# Nanobody Design Against a UBL3-like Ubiquitin Domain-Containing Protein

Target sequence: MGANEVAVRFRHTCGVDSGPYPFPLAASISSLKEKLLAEWPAEGPLAGERPASVAEIKLICSGKFLENNVVLGSLKHVLGEPGSDVVVTMHVVLRPPLPAKAPAAPKAKEPESKSCCCIS

Starting nanobody, numbered sequentially: QVQLVESGGGLVQAGGSLRLSCTASGYSISTASLAWYRQAPGKERELVAAISNLGSTRYADSVKGRFTISRDNTKNTVSLQMDSLKPEDTAVYYCNAMYFDFEAGTMYEFWGQGTQVTVSS

Structure prediction before any mutation:
């Protein structure tokens, strides 16, 4: 690994890891998503979850989603010293396909499983 | 605060079955990815089964065909049905949840306290 590179491992929500892959410190998060999509496995648990585009991919580091224009070198707190042998792990989550309600705004339940309703 | 509480562990003879359950409080699991891990004495914690926020499942090779992970979002529960149990399945089993808040741009991870499963021959 060169002094201006960092190895990134992608950890998917189904428990599978992709990589690690080397990236230059100048790489943007969008370029990481492009690499991840380009290397998406053709078989295994991930094959059925292949996103249609990088827009569906969210990368997470230290519990925060990373914006596309963020540059890897700007993540000093996670990367450590340049040229280290540390492999950075980022979580991968795919955005749901519809306008999902936020968990903090709980759906009015549709708990008809609960209430009663007398319907004809 | 999110809490994950496991139940269903215990002692069972080889060839038997157990169903582990993990109930979350504090947040809905509907946007979470959920997993069961286990750790036997002297070994590293290992993934047993996972179910992603999109519903995809994965199983460790050692449990495929014997274990089934499932989730019930209305009861806020993830379960692990364990059939054809073997002595090597003996371990402490842990529930894991990762919650994704797409509006806030944050992820939260929580672990249960674990439940002992002991399989005797």
């Amino acid at each position: 690994m060169g002094a201006n590179e960092v190895a990134v491992r992608f950890r998917h929500t189904c428990g599978v890891d992709s990589g690690p892959y080397p990236f230059p410190l100048a790489a943007s998060i969008s370029s990481l998503k492009e690499k991840l999509l380009a290397e998406w496995p053709a078989e295994g648990p991930l094959a059925g979850e292949r996103p249609a585009s990088v827009a569906e991919i969210k990368l997470i580091c230290s519990g925060k989603f990373l914006e596309n224009n963020v540059v890897l070198g700007s993540l000093k707190h996670v990367l450590g010293e340049p040229g280290s042998d540390v492999v950075v792990t980022m979580h991968v989550v795919l955005r749901p396909p519809l306008p999902a309600k936020a968990p903090a705004a709980p759906k009015a339940k549709e708990p008809e499983s609960k209430s009663c309703c007398c319907i004809s | 605060q999110v809490q994950l509480v496991e139940s269903g562990g215990g002692l069972v003879q080889a060839g038997g079955s157990l169903r582990l359950s993990c109930t979350a409080s504090g947040y809905s699991i509907s946007t979470a990815s959920l997993a069961w891990y286990r750790q036997a004495p002297g070994k590293e914690r290992e993934l047993v089964a996972a179910i992603s926020n999109l519903g995809s499942t994965r199983y460790a090779d050692s449990v495929k065909g014997r274990f089934t992970i499932s989730r019930d979002n209305t009861k806020n529960t993830v379960s692990l049905q364990m059939d054809s149990l073997k002595p090597e399945d003996t371990a402490v089993y842990y529930c894991n949840a990762m919650y994704f808040d797409f509006e806030a741009g944050t992820m939260y991870e929580f672990w249960g306290q674990g439940t002992q499963v002991t399989v005797s021959s």

All structures and outcomes here are computed predictions rather than measurements.

## Mutant 1

Problem: Binder F102 rests against target K58, F65, V93, R95 and P96. How does F to M at position 102 fare?

Solution: It scores far below the starting design, with no reliable binding pose. This surface probably prefers a flat ring to a flexible chain.

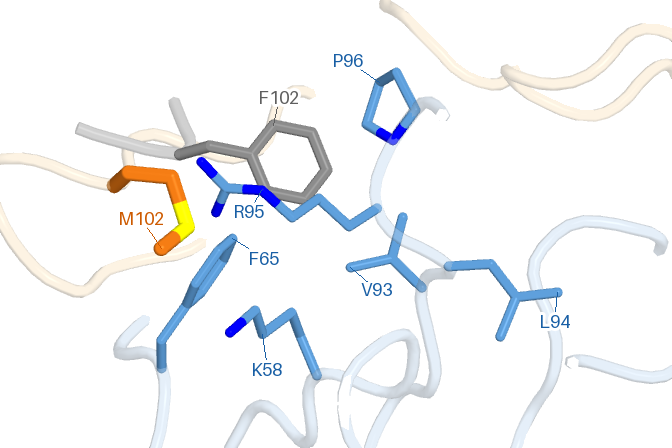
F (gray) to M (orange) at position 102, with target K58, F65, V93, R95 and P96 (blue). These views use one predicted model apiece and draw its polar contacts as dashes; a bond that most other predictions lack is treated as absent in the text.

## Mutant 2

Problem: Binder S52 touches target T13 and C14 and hydrogen-bonds to E49. What follows from S to Y at position 52?

Solution: Predicted affinity decreases sharply, and the binder's placement becomes uncertain. Tyrosine is probably too large for serine's niche.

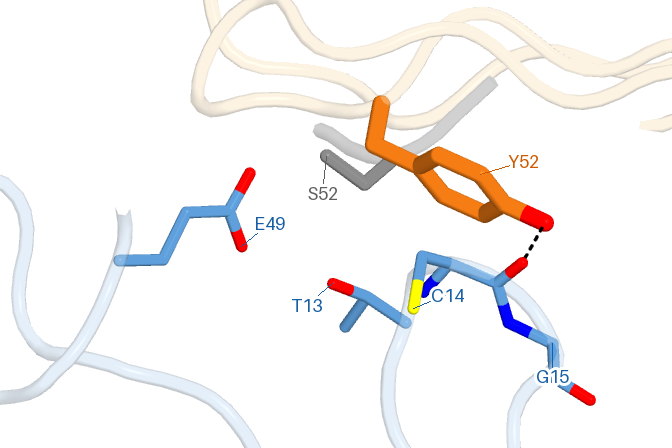
S to Y at position 52, with target T13, C14 and E49.

## Mutant 3

Problem: Binder N53 grazes target T13, V93 and L94, while binder T106 meets target K64. What about N to F at position 53 with T to H at position 106?

Solution: The calculation strongly disfavors the pair and finds no dependable pose. Either replacement could be responsible.

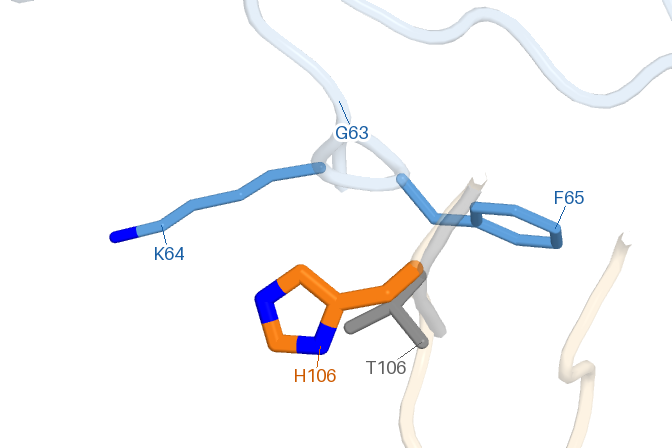
T to H at position 106, with target G63, K64 and F65.

## Mutant 4

Problem: F to Y at position 102 adds a hydroxyl to the ring contacting target F65, V93 and their neighbors. What happens?

Solution: The mutant is far inferior by the score and cannot be placed reliably. The hydroxyl may lack room or a polar partner.

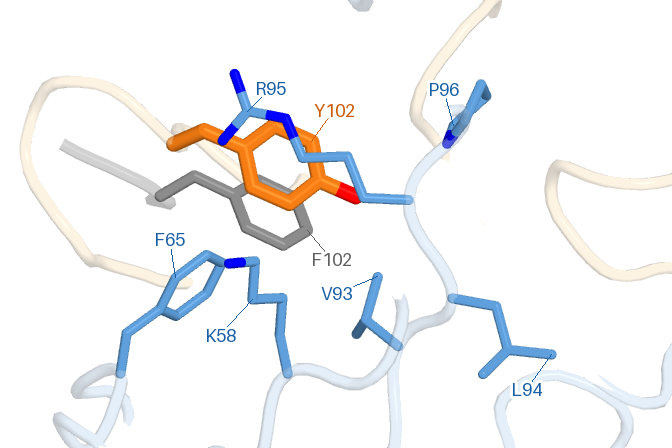
F to Y at position 102, with target K58, F65, V93 and P96.

## Mutant 5

Problem: Binder L54 leans on target L94. How does L to Y at position 54 compare?

Solution: It is predicted to diminish binding. Tyrosine still touches L94 and hydrogen-bonds to its backbone, but the binder shifts. Binder S52 loses its bond to target E49, and binder F102 leaves target P96, losses that probably outweigh the gain.

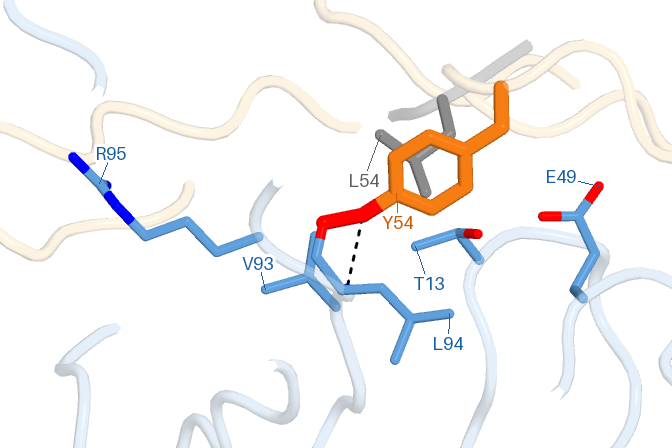
L to Y at position 54, with target E49 and L94.

## Mutant 6

Problem: Binder S33 sits against target T13. What does S to V at position 33 do?

Solution: It scores below the starting design, and its pose is uncertain. Branched valine may crowd T13.

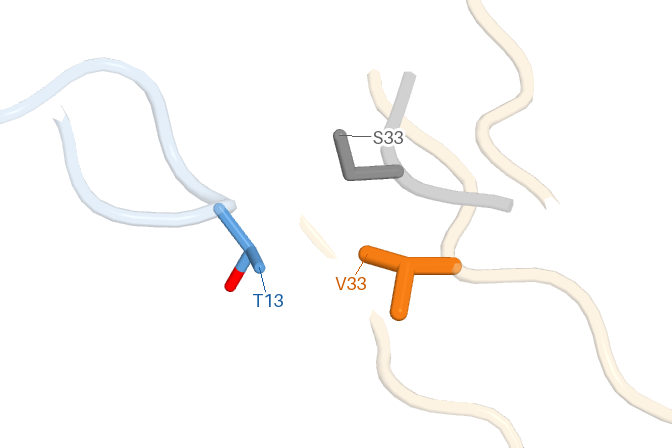
S to V at position 33, with target T13.

## Mutant 7

Problem: Binder T106 contacts target K64, while binder Y108 has no consistent partner. What about T to Y at position 106 with Y to D at position 108?

Solution: The pair is superior by the score and is carried forward. Y106 only brushes target G63, K64 and F65, and D108 makes no lasting contact. Binder F100 now reaches target F65, which may help, but neither replacement can be credited alone.

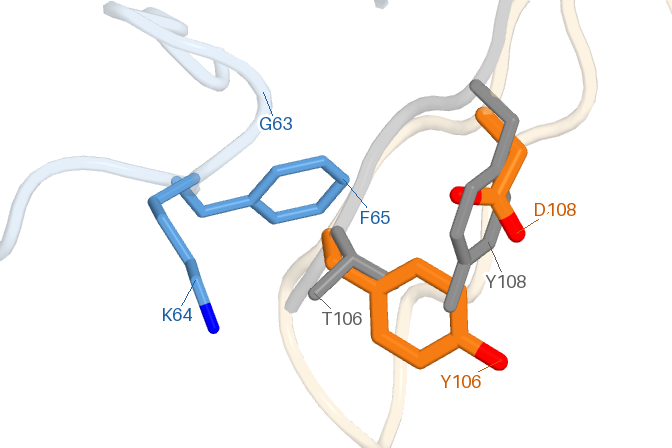
T to Y at position 106 and Y to D at position 108, with target G63, K64 and F65.

## Mutant 8

Problem: Binder N53 now hydrogen-bonds to target T13 and the L94 backbone. Binder R58 bonds to the target's G15 backbone and touches V16. How does N to Q at position 53 with R to F at position 58 fare?

Solution: It scores far below the best design so far, without a convincing pose. Hydrogen bonds may be disrupted at either position.

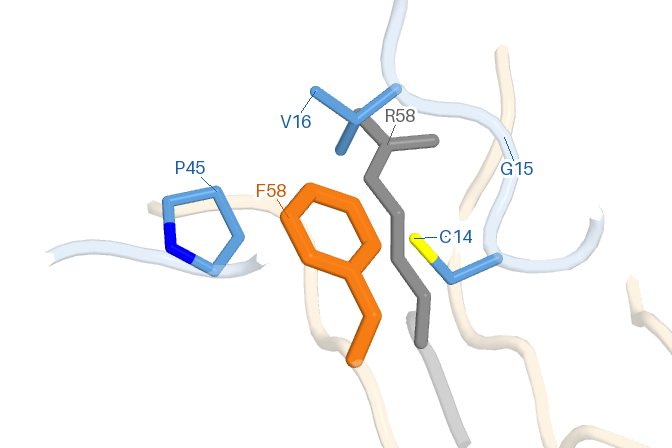
R to F at position 58, with target G15, V16 and P45.

## Mutant 9

Problem: Binder I51 skims target T13. What follows from I to Y at position 51?

Solution: Predicted affinity is essentially unchanged, so I51 stays. Tyrosine finds no regular target partner. Binder S33 gains a hydrogen bond to the target's T13 backbone while binder R58 loses its bond to target G15, perhaps an even trade.

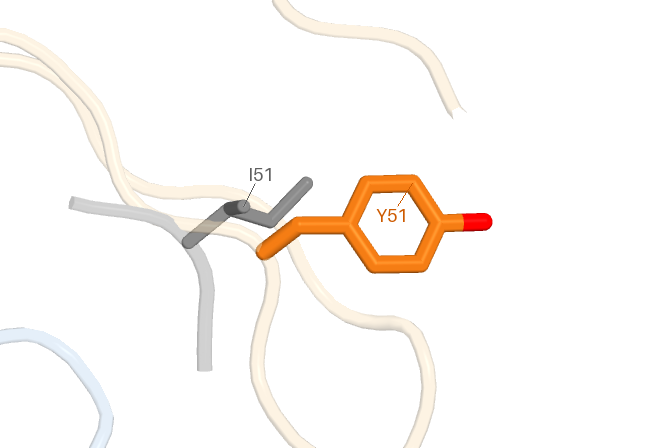
I to Y at position 51, with no target residue near enough to draw.

## Mutant 10

Problem: Binder F100 nestles among target T13, I60, F65 and V93. What does F to H at position 100 do?

Solution: It is predicted to diminish binding greatly, and no clear pose emerges. Histidine is probably too small or polar for this largely hydrophobic patch.

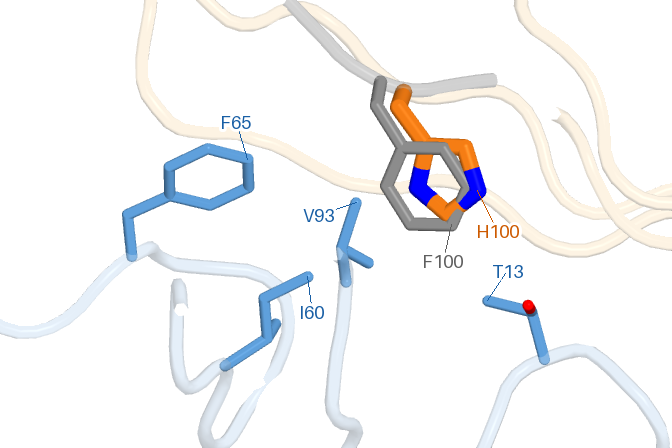
F to H at position 100, with target T13, I60, F65 and V93.

## Mutant 11

Problem: Binder N53 bridges target T13 and L94 through hydrogen bonds. How does N to Y at position 53 compare?

Solution: The mutant is heavily disfavored by the calculation, its placement unresolved. A bulky ring probably cannot reproduce the compact amide's bridge.

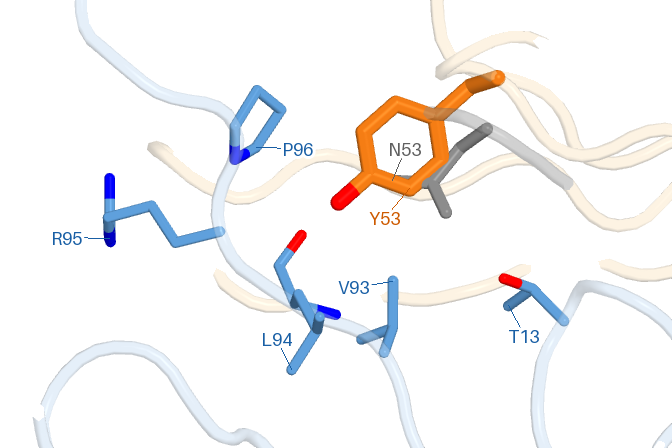
N to Y at position 53, with target T13, V93 and L94.

## Mutant 12

Problem: Binder L54 touches target E49, L94 and P96, and binder G105 shares a backbone hydrogen bond with target F65. What about L to V at position 54 with G to N at position 105?

Solution: Predicted affinity decreases steeply, leaving no trustworthy pose. Valine may lack reach, or the loop may need glycine's backbone freedom.

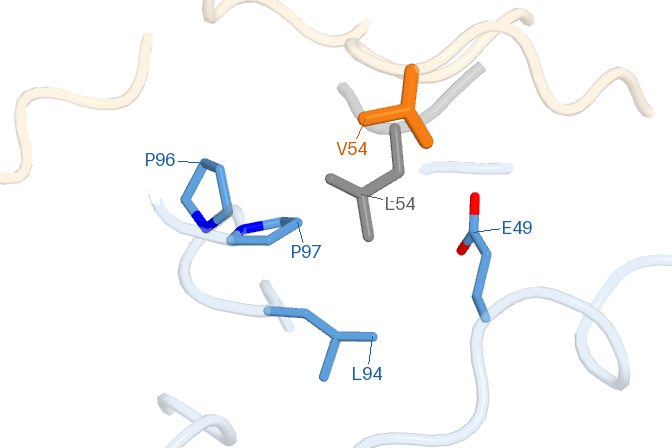
L to V at position 54, with target E49, L94 and P96.

## Mutant 13

Problem: Binder G55 grazes target E49, while binder F102 covers target K58, F65 and V93 through P96. How does G to R at position 55 with F to M at position 102 fare?

Solution: It is far inferior by the score, with no reliable placement. Methionine alone was costly earlier, so losing the ring may suffice; arginine's effect is unknown.

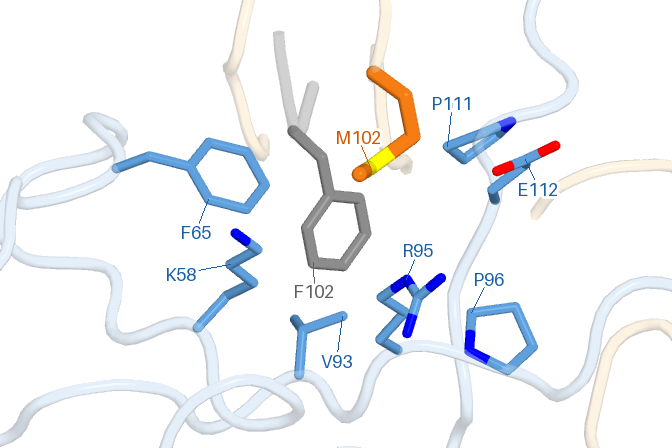
F to M at position 102, with target K58, F65, V93 and P96.

## Mutant 14

Problem: Binder S33 still adjoins target T13. What follows from S to A at position 33?

Solution: The replacement is predicted to boost binding and is kept. Alanine retains the T13 contact while the pose shifts. Given valine's result, this spot seems to need a very small side chain but no hydroxyl.

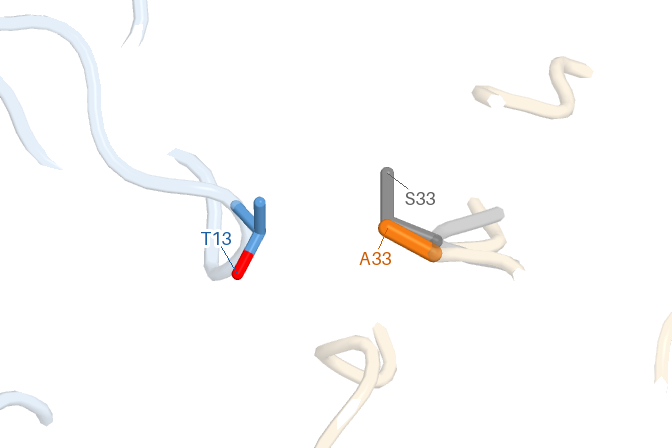
S to A at position 33, with target T13.

## Mutant 15

Problem: Binder F100 contacts target T13, I60, F65 and V93. Binder M107 touches target I60 and H91 and bonds backbone to backbone with G63. What about F to L at position 100 with M to K at position 107?

Solution: The pair scores far below the best design so far and lacks a dependable pose. Removing a ring, bringing charge near target I60, or both could explain this.

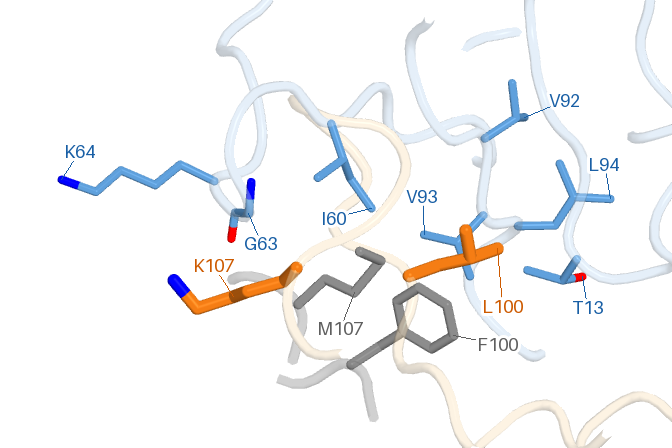
F to L at position 100 and M to K at position 107, with target T13, I60, G63 and V93.

## Mutant 16

Problem: Binder R58 now lies against target V16 and P45. What does R to N at position 58 do?

Solution: Predicted affinity increases, and the replacement is carried forward. Asparagine touches target C14 and P45 and hydrogen-bonds to the C14 backbone, which its short amide seems well placed to reach.

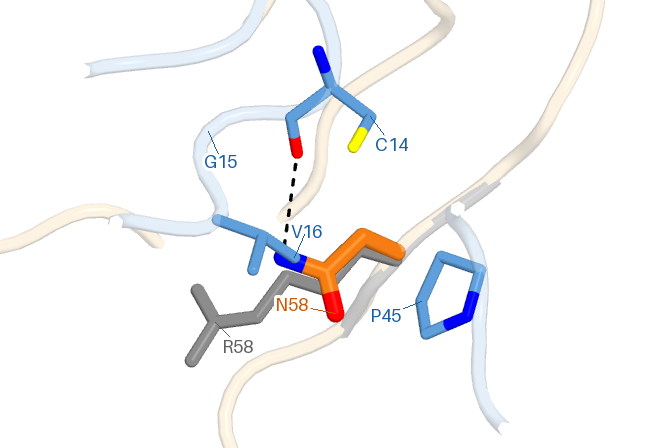
R to N at position 58, with target C14, V16 and P45.

## Mutant 17

Problem: Binder N58 bonds to target C14 and touches P45. How does N to I at position 58 compare?

Solution: It is disfavored by the calculation. Isoleucine contacts target C14, V16 and P45, but that packing apparently cannot repay the lost hydrogen bond.

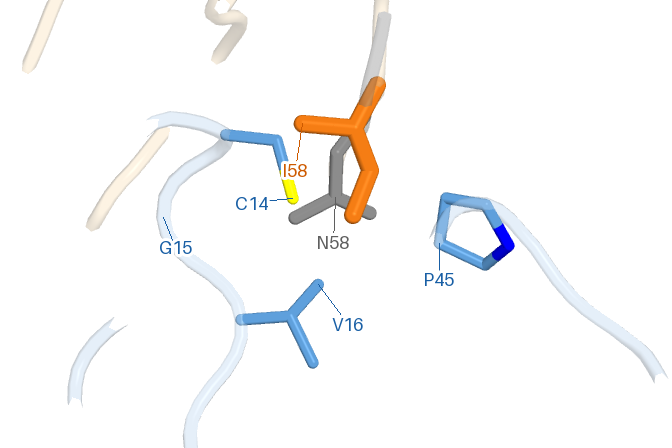
N to I at position 58, with target C14, V16 and P45.

## Mutant 18

Problem: Binder N53 hydrogen-bonds to target T13 and the L94 backbone, while binder D108 lacks a steady partner. What about N to D at position 53 with D to E at position 108?

Solution: The mutant scores below the best design so far. D53 keeps a side-chain bond to T13 but loses its backbone bond there and the L94 link. Binder L54, M98 and F100 lose contact with target P96, T13 and F65, respectively. Aspartate's inability to donate a side-chain hydrogen bond is a plausible cause, though E108 may contribute.

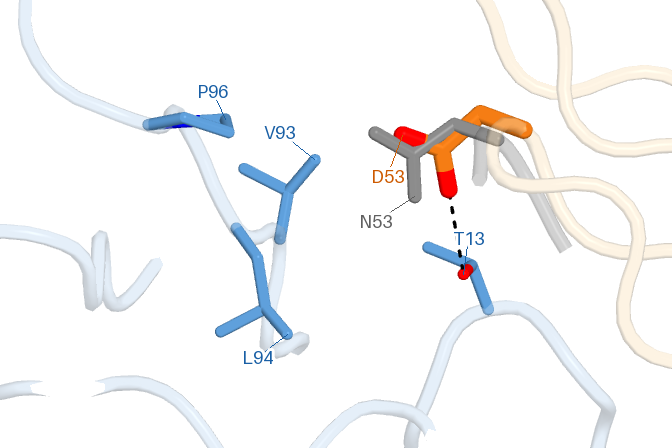
N to D at position 53, with target T13 and L94.

## What this target wants

The best design overall is mutant 16, which scores far above the start and has a confidently predicted interface. It carries S to A at position 33, R to N at position 58, T to Y at position 106 and Y to D at position 108.

Final sequence: QVQLVESGGGLVQAGGSLRLSCTASGYSISTAALAWYRQAPGKERELVAAISNLGSTNYADSVKGRFTISRDNTKNTVSLQMDSLKPEDTAVYYCNAMYFDFEAGYMDEFWGQGTQVTVSS

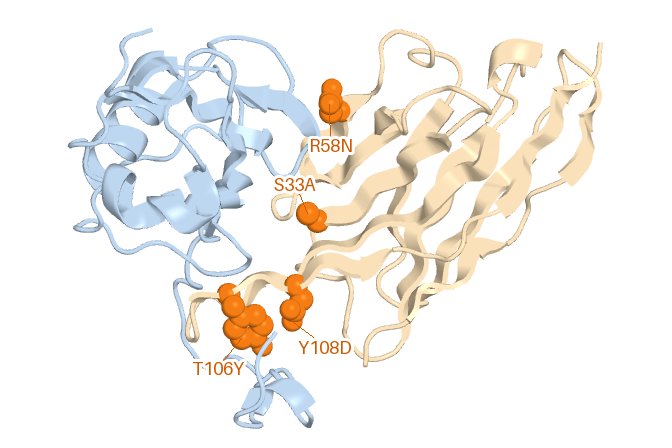
The final complex, with the target pale blue, the binder pale orange and side chains differing from the start as orange spheres.

In the binder's CDR3 loop, the predictions favor phenylalanine at positions 100 and 102, covering the hydrophobic surface around target I60, F65 and V93. Binder G105 and M107 add backbone hydrogen bonds to target F65 and G63, though neither was varied alone. Binder Y106 and D108 are supported only as a pair.

Around target T13, C14 and E49, the predictions favor compact binder residues: alanine at 33, hydrogen-bonding serine at 52, and asparagines at 53 and 58 that reach the target backbone. Leucine at 54 adds packing against target L94 and P96.

The calculations argue against bulky rings at binder positions 52 through 54, valine at 33, isoleucine in place of asparagine at 58, histidine at 100, and even similar residues such as methionine or tyrosine at 102.